Substitutions in a nanobody designed against a YraN family protein

The target is a bacterial YraN family protein: MNMKNLYLYGKLFTEDFFTNMKNLGKITESIAEKFLIKNGYKILEKNYWLKRYGEIDIIAKKDKIYYFYEVKALKENSIFDPSIHYSSQKKKRLEKLVLYYTNKHNIDEYIRGLITIKIGKKIKIKKYENV

The starting nanobody, numbered sequentially like the target, is: QVQLVESGGGSVQAGGSLRLSCAASGSRVVMSIAGWYRQAPGKQRELVAAIMSSGLSIYADFVKGRFTISRDNAKNTVYLQMNSLKPEDTAVYYCKAKNRVRGYGLIYRAYWGQGTQVTVSS

Predicted complex (target, then binder):
């Protein structure tokens, strides 16, 4: 396979694959945002990035409580266990991000959580809080 | 009632070092999160560093490795080792502690110290 065929094959696969992953990610985050707004949350930040501490998908507020949400798309037939979702390293990085944000903004009441979204015949949304 | 007492402030030449201490006292004192903040005249109070009871810590960008936050949980004390001090570090330094309280989620009651002056001369 010459480089042109590999590039074309890789481009079509990679671009289509990454485009589909980007579209799924954007759709998933849009569903989570709309779900939160419908349930009385005010969205403060989307895809918040802090140079040393990484990214959090949504920061929201409801009734004086701040919410730090990761958003994850799940396959329709998957079994998901939030207790094993995060590696030890990813959990520490997220804890640092939240520690920085809450202390910088003098936030004393907050929840960390995960929103999972299964897209199939119907959209199924679950929240896991204090994870 | 929780009381926070800062110590270790003072005057130092640029390039020097100071170690700040913040001791917490009171019944049922738990510093789930502790931090150092600073306020220069005419400026807003800003985060310097914070640390959890686990030892997990974070720093403001301007620290750039010059300061180290640490804690001794047995003594209910948090420290800020400040090295390579610059005139721009001149400020009142405040300790803040957060105690976990009962409730949904992560709810804290926060306490502030009275502050300790740090002056760095060129």
């Amino acid at each position: 396979m010459n480089m042109k065929n590999l590039y074309l094959y890789g481009k079509l696969f990679t671009e289509d694959f990454f485009t589909n992953m980007k579209n799924l990610g954007k759709i998933t985050e849009s569903i989570a945002e709309k779900f939160l707004i419908k349930n009385g949350y005010k969205i403060l930040e989307k895809n918040y990035w802090l140079k040393r501490y990484g990214e959090i998908d949504i920061i929201a507020k409801k009734d004086k409580i701040y919410y730090f949400y990761e958003v994850k798309a799940l396959k329709e037939n998957s079994i998901f266990d939030p207790s094993i979702h995060y590696s030890s390293q990813k959990k520490k990085r997220l804890e640092k991000l939240v520690l920085y944000y809450t202390n910088k903004h003098n936030i004393d009441e907050y929840i960390r959580g995960l929103i999972t979204i299964k897209i199939g015949k119907k959209i199924k949304i679950k929240k896991y809080e204090n994870v | 009632q929780v009381q926070l007492v800062e110590s270790g402030g003072g005057s130092v030449q640029a390039g020097g070092s100071l170690r700040l201490s913040c001791a917490a006292s009171g019944s049922r004192v738990v510093m789930s999160i502790a931090g150092w903040y600073r306020q220069a005249p005419g400026k807003q109070r800003e985060l310097v560093a914070a640390i959890m009871s686990s030892g997990l810590s974070i720093y403001a960008d301007f620290v750039k490795g010059r300061f180290t936050i640490s804690r001794d949980n047995a003594k209910n004390t948090v420290y800020l080792q400040m090295n390579s001090l610059k005139p721009e570090d001149t400020a009142v330094y405040y300790c803040k502690a957060k105690n976990r309280v009962r409730g949904y989620g992560l709810i804290y009651r926060a306490y502030w110290g009275q502050g300790t002056q740090v002056t760095v001369s060129s």

All structures here are computed rather than measured, as is every judgement that a change strengthens, weakens or preserves binding.

1. M52->S/K98->W is predicted to improve binding to the target. In CDR2, methionine lies against the target's helical L99, whereas the shorter serine hydrogen-bonds to target E95. In CDR3, tryptophan gives up the lysine's salt bridge to target D108, keeps the hydrogen bond to the target's I107 backbone and lays its ring against target Y110. The pose shifts: binder S32 gains a hydrogen bond to Y110 and binder I33 reaches target V98 and T102, while some framework contacts lapse. Neither substitution can be credited alone, and the pair becomes the parent.

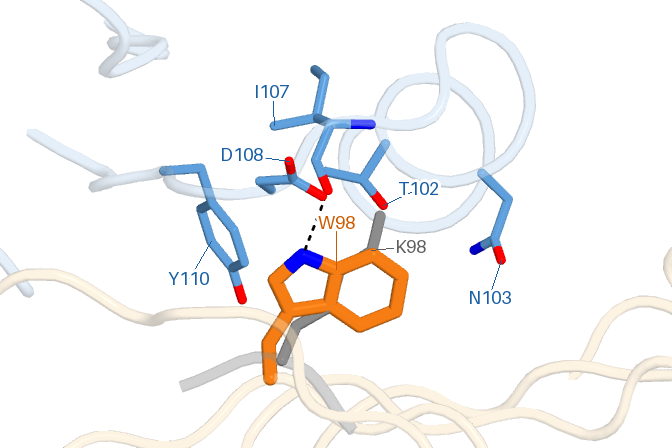
K98->W near target T102, N103, I107, D108 and Y110, with the old binder laid onto the new pose; the old side chain is gray, the new one orange and the target's residues blue. Throughout, dashed lines are the polar contacts of just the one model drawn; the text counts only contacts that most of the models share.

2. If the parent is edited by I107->A, it is expected to bind about as strongly. This CDR3 isoleucine rests against I65 and E109 in the target's strands, and alanine keeps I65 while exchanging E109 for I111. Binder S52 loses its hydrogen bond to target E95, but binder W98 gains contact with target T102. A large side chain appears dispensable at 107. The parent is unchanged.

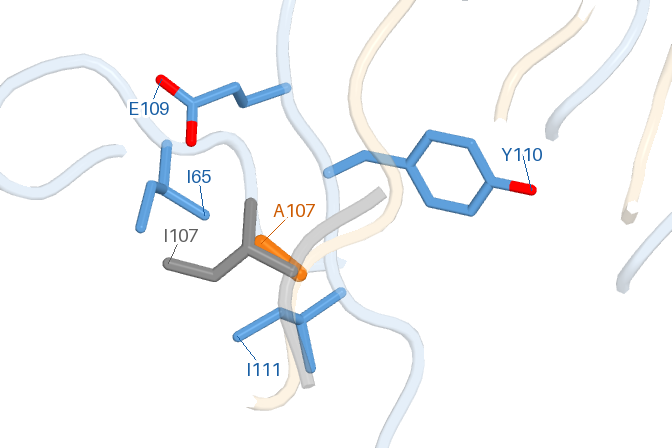
I107->A beside target I65, E109, Y110 and I111.

3. With I33->G/L106->K introduced, the predicted affinity falls. In CDR1, I33 spans target V98, L99, T102 and Y110, and glycine holds none of them steadily. The neighbouring bond from binder S32 to Y110 also goes. In CDR3, lysine keeps the leucine's backbone hydrogen bond to target N130 and adds contact with target E129. Uncovering a largely hydrophobic patch is the likelier cost, although the pair does not isolate it. Both substitutions are dropped.

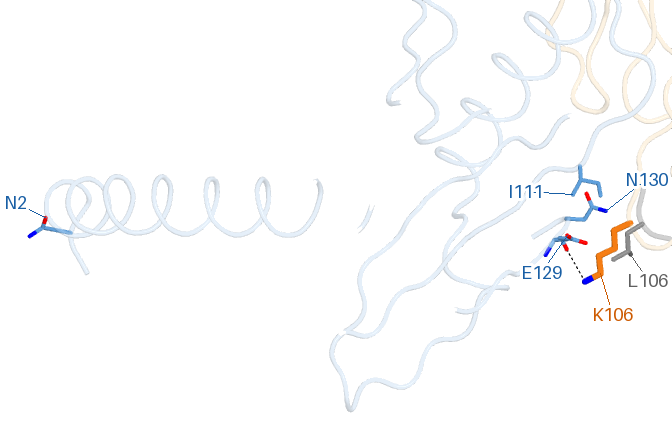
L106->K beside target N2, I111, E129 and N130.

4. I51->L marks a large regression from the parent in predicted binding. This CDR2 isoleucine only grazes target L99, yet with leucine the complex cannot be modelled with confidence. So marginal a contact does not explain the result. The residue may instead support the nanobody's own structure, where a change in branching could matter. I51 stays.

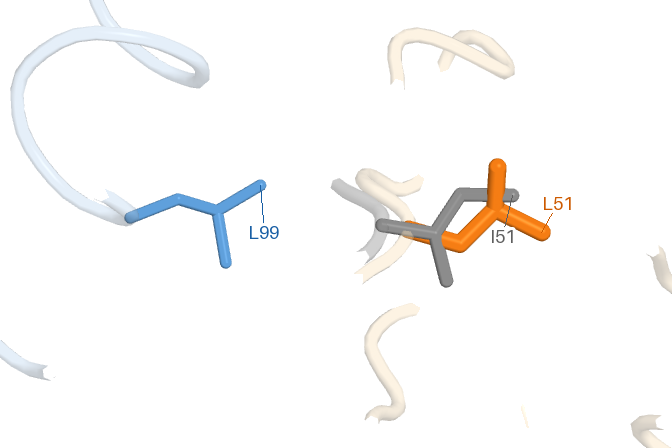
I51->L with target L99.

5. S52->P is predicted to impair binding. Proline replaces the serine's hydrogen bond to target E95 with close contact against target E95 and K96. The bonding along CDR2 rearranges, so that binder S53 gains hydrogen bonds to E95 and binder S54 loses one. Binder L56 also leaves target K92, and binder I33 leaves target T102. The rigid ring may seat the loop less well against the helix, and serine is retained.

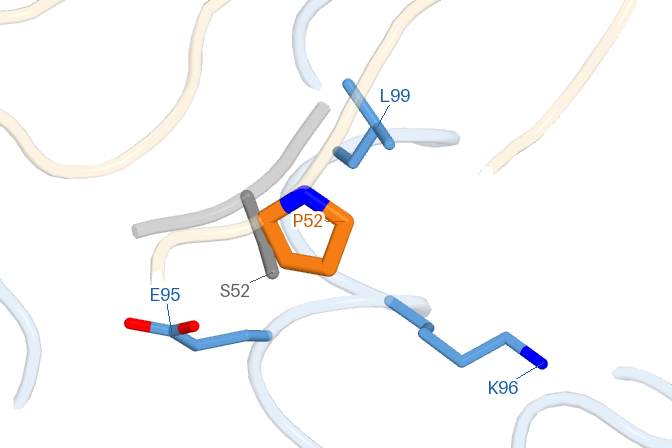
S52->P beside target E95, K96 and L99.

6. If the parent receives W98->A/L106->P, it is expected to bind far less strongly. Alanine still touches target Y110 but offers much less surface than tryptophan, and the hydrogen bond to the target's I107 backbone disappears. Proline keeps the backbone bond to target N130 and adds contact with target I111 and E129. Elsewhere, binder K96 gains a salt bridge to target D108, and binder S52 loses its bond to target E95. Removal of the large ring is a plausible cause, though this trial alone cannot show it. The pair is discarded.

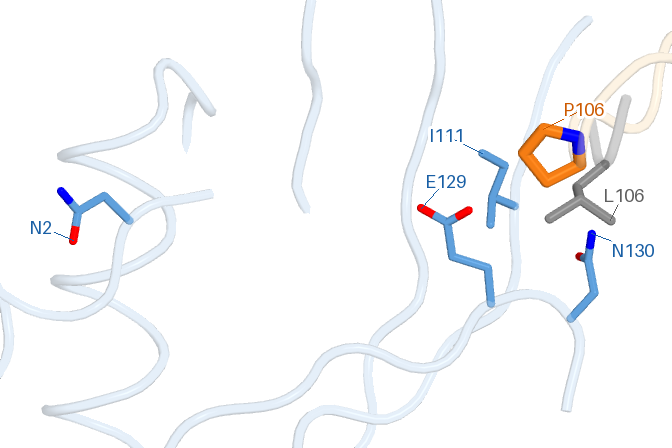
L106->P beside target N2, I111, E129 and N130.

7. With I51->W introduced, the predicted affinity falls sharply. The isoleucine's faint contact with target L99 again gives way to a complex with no reliable placement. Both an isomer and a much larger residue are now disfavoured, which suggests that the shape of isoleucine matters within the binder, perhaps in supporting CDR2. The parent stands.

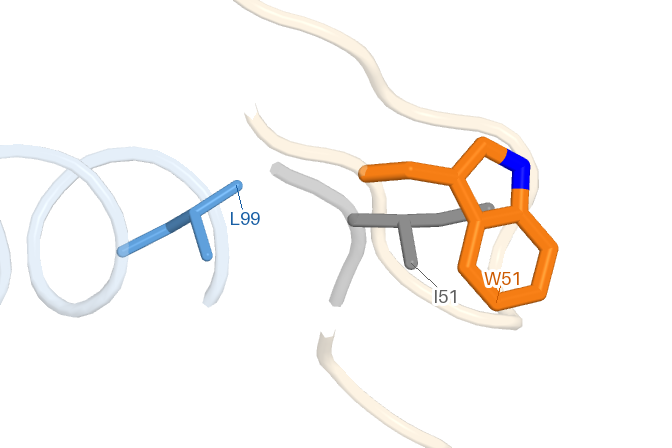
I51->W with target L99.

8. L106->P, made alone, is a predicted improvement on the parent. The leucine's backbone hydrogen bond to target N130 is lost, and proline settles against I111 and E129 in the target's strands. Binder S53 gains a hydrogen bond to target E95, and binder K96 a salt bridge to target D108. Proline probably helps by supplying a compact nonpolar surface while restraining CDR3. Since this design differs from that of trial 6 only at 98, the earlier loss can be assigned to W98->A. P106 is carried forward.

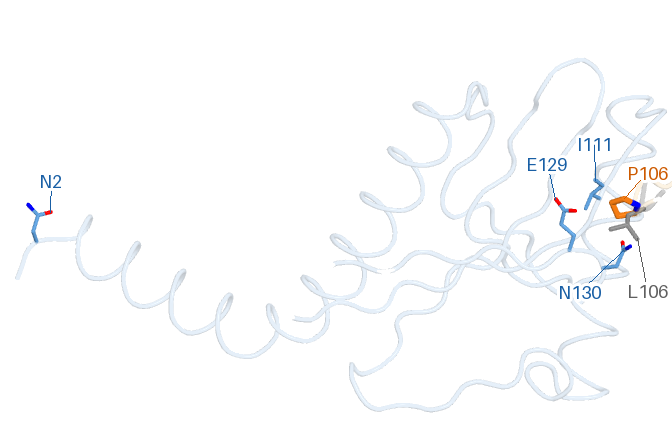
L106->P with target N2, I111, E129 and N130.

9. L56->Y is predicted to strengthen binding. In CDR2, leucine lies against target K92 and K96. Tyrosine leaves K92, keeps K96 and extends to target Y53 and L99. A broad ring plausibly suits this surface, which combines an aromatic residue, a leucine and the hydrocarbon stem of a lysine. Y56 joins the parent.

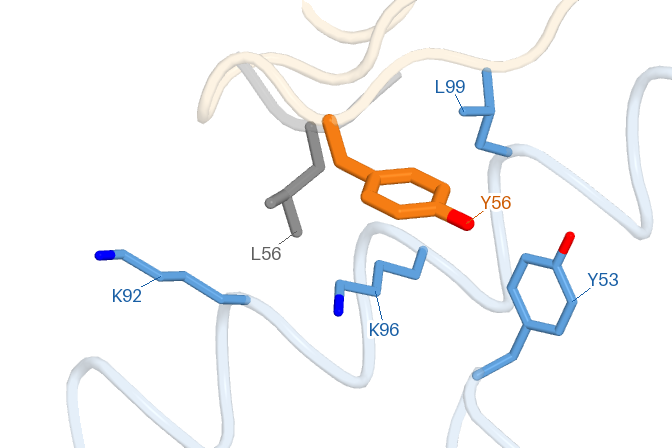
L56->Y beside target Y53, K92, K96 and L99.

10. Edited by I58->L/Y108->S, the parent is expected to bind less strongly. In CDR2, leucine keeps the isoleucine's contact with target L99 and adds target Y53 and Y100, but binder Y56 loses L99. In CDR3, serine preserves both the backbone pairing and the contact with target Y110, though without an aromatic ring, and binder S32 no longer bonds to that residue. Either a disturbed fit around L99 or thinner cover of Y110 could be responsible. Neither substitution is kept.

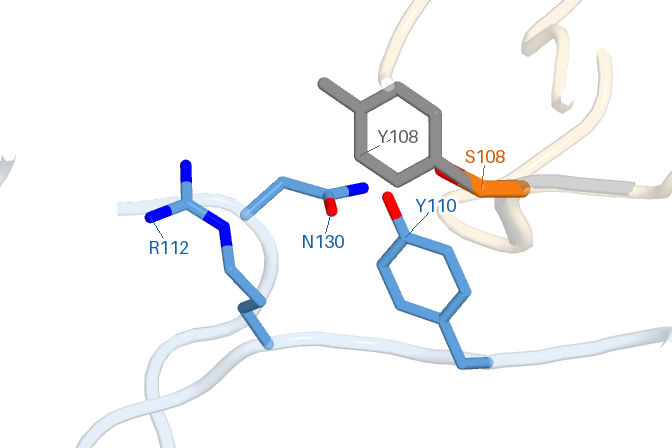
Y108->S beside target Y110, R112 and N130.

11. With S52->Y introduced, the predicted affinity drops steeply. In the current parent, serine simply rests against target E95, and tyrosine does the same. The losses lie in CDR1, where binder S32 and I33 both part from target Y110 and I33 also leaves target T102. New framework contacts with target N103 and N106 evidently do not compensate. The bulky ring may push the binder out of its close fit, so serine remains.

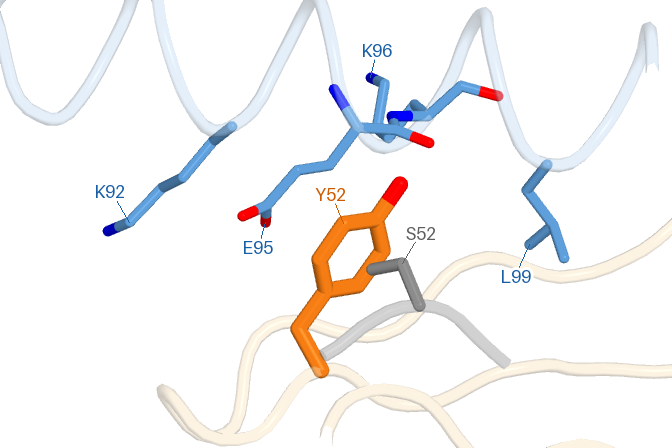
S52->Y beside target K92, E95, K96 and L99.

12. S52->K is a large predicted regression from the parent. Lysine turns the serine's contact with target E95 into a salt bridge, but the pose shifts. Binder I33 leaves target L99 and T102, and binder S32 loses its bond to target Y110, while framework residues Y37 and R45 make new contacts with target N103. Taken with proline and tyrosine, this suggests that 52 needs a small residue that leaves the loop undisturbed, even when a complementary charge is available. The parent is kept.

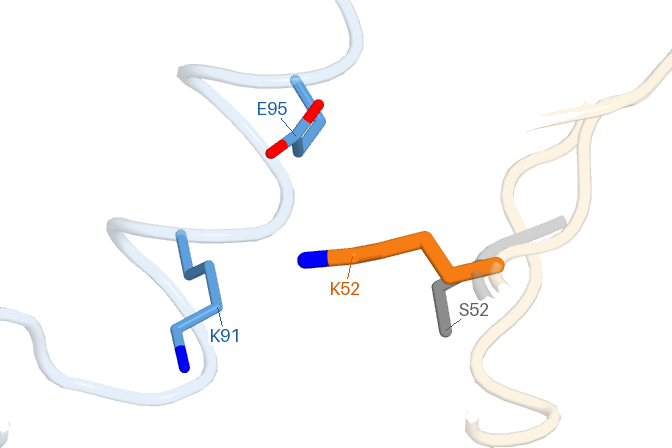
S52->K near target K91 and E95, with the old binder laid onto the new pose.

13. S32->E/I58->V is predicted to leave binding about where it was. Glutamate keeps the serine's hydrogen bond to target Y110 and adds a salt bridge to target R112, but also comes near the like charge of target E95. Valine retains the isoleucine's contact with target L99, although binder Y56 loses that residue and binder I33 loses target T102. Gains and costs may cancel, and the pair is not adopted.

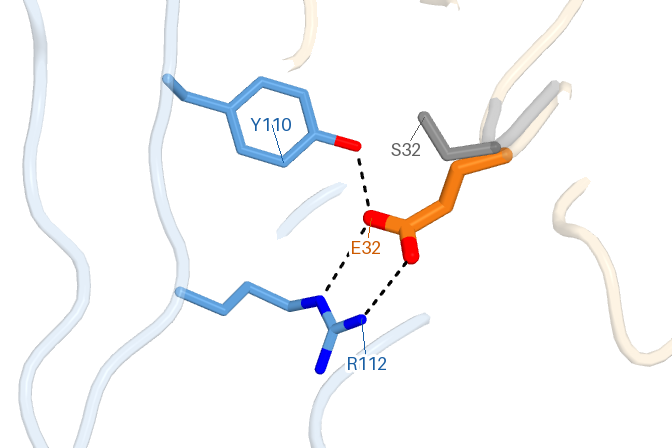
S32->E beside target Y110 and R112.

14. If W98->S/R100->L is applied, the binder is expected to hold the target less strongly. Serine still touches target Y110 but lacks the tryptophan's bulk and its hydrogen bond to the target's I107 backbone. Further along CDR3, arginine lies against target N130, which leucine hardly reaches. The decline agrees with the earlier cost of removing W98, although the share of R100->L is unknown. Both parent residues stay.

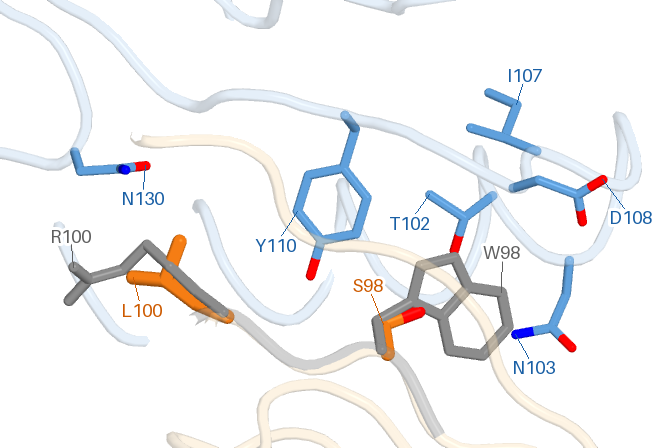
W98->S/R100->L near target T102, N103, I107, D108, Y110 and N130.

15. With W98->A/R100->L introduced, the predicted affinity falls. Alanine likewise keeps a contact with target Y110 and loses the bond to the target's I107 backbone, while leucine again all but loses target N130. A new hydrogen bond from binder Y108 to target R112 does not make up the difference. Small residues at 98, polar or not, seem poor replacements for tryptophan. The parent is unchanged.

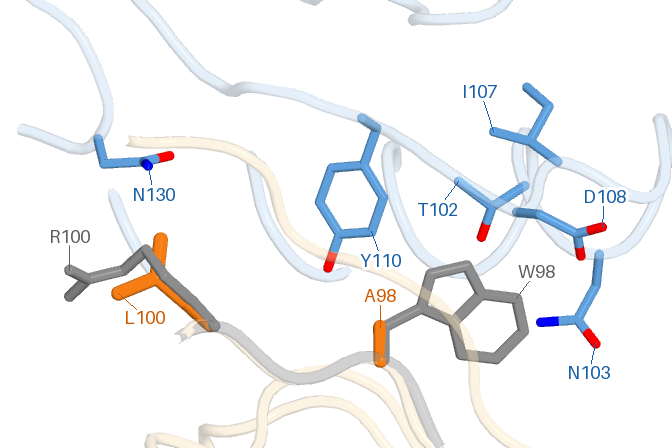
W98->A/R100->L near target T102, N103, I107, D108, Y110 and N130.

16. S32->L represents a large regression in predicted binding. Leucine still touches target Y110 but cannot form the serine's hydrogen bond, and no other contact changes. Glutamate kept that bond and was tolerated alongside I58->V, so the likely problem is less the size of leucine than its nonpolar character, close to target E95 and R112. S32 is retained.

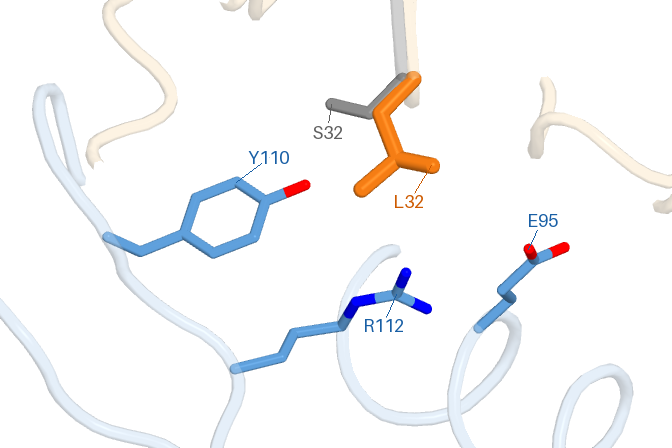
S32->L beside target E95, Y110 and R112.

17. S57->T is predicted to make little difference to binding. Although this CDR2 position lies between the contacting binder residues Y56 and I58, neither serine nor threonine engages the target steadily. The added methyl group presumably has nothing on the target to meet, and the parent stands.

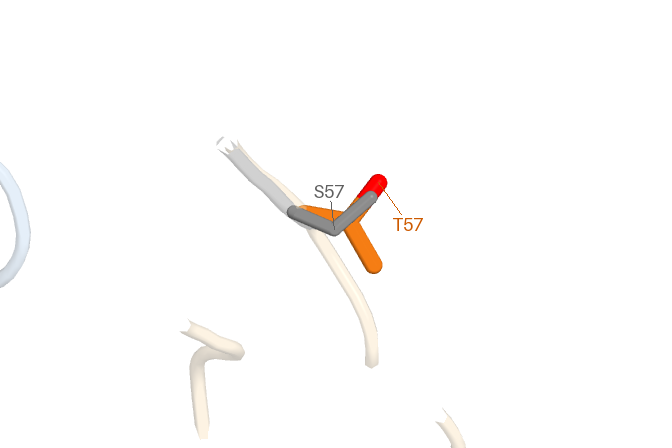
S57->T, with no target residue close enough to be drawn.

18. Edited by G105->S, the parent is expected to bind about as strongly. This CDR3 glycine only brushes target N130, and serine makes no lasting contact. The loop appears to accept a small side chain here without profiting from it, so glycine stays.

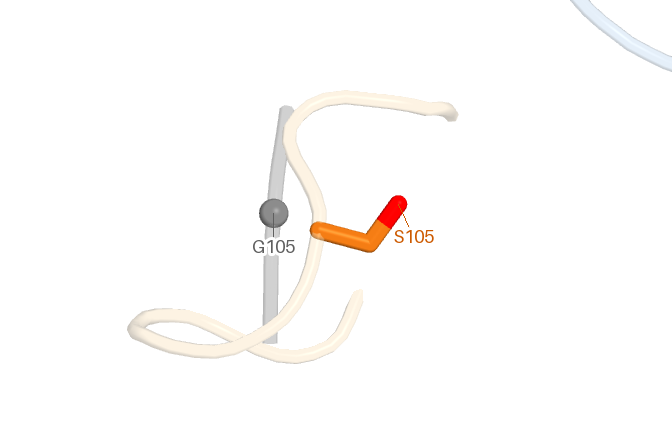
G105->S, with no target residue close enough to be drawn.

The best design is that of trial 9, which carries M52->S/L56->Y/K98->W/L106->P. It is predicted to bind far better than the starting nanobody, and its interface is modelled with confidence.

Its sequence is: QVQLVESGGGSVQAGGSLRLSCAASGSRVVMSIAGWYRQAPGKQRELVAAISSSGYSIYADFVKGRFTISRDNAKNTVYLQMNSLKPEDTAVYYCKAWNRVRGYGPIYRAYWGQGTQVTVSS

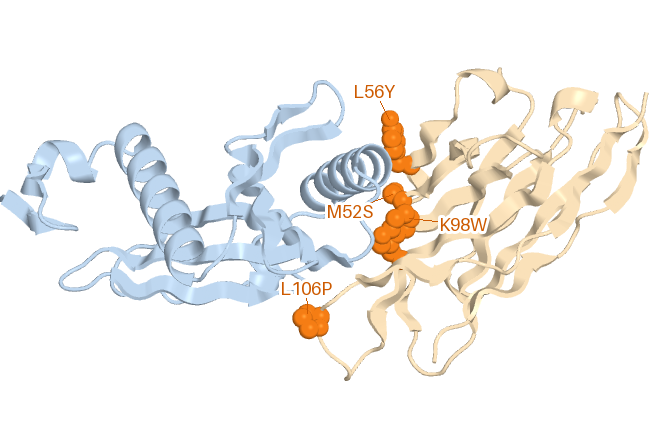
The whole final complex, with the target pale blue, the binder pale orange and the side chains that differ from the start shown as orange spheres.

The predictions favour a binder that covers both the target's helix around E95 and L99 and its strand around Y110. On the helix side, they favour a hydrophobic residue such as isoleucine at binder 33, bridging target L99, T102 and Y110, and tyrosine at 56, covering target Y53, K96 and L99 with I58 alongside. Binder 52 is best left as a small serine, with S53 and S54 supplying hydrogen bonds to target E95. Binder 51 should remain isoleucine despite its slight contact.

On the strand side, they favour a hydrogen-bonding residue at binder 32 for target Y110, tryptophan at 98 to meet Y110 and the target's I107 backbone, and proline at 106 against target I111 and E129. These accompany the backbone pairing of binder Y108 and A110 with target Y110 and D108, and salt bridges from binder K96 and R109 to target D108 and E109, respectively. Binder positions 57, 105 and 107 tolerate the modest changes tried. The predictions disfavour bulk or proline at 52, leucine or tryptophan at 51, leucine at 32 and small residues at 98, and they give no support to gaining a salt bridge at the expense of the surrounding fit.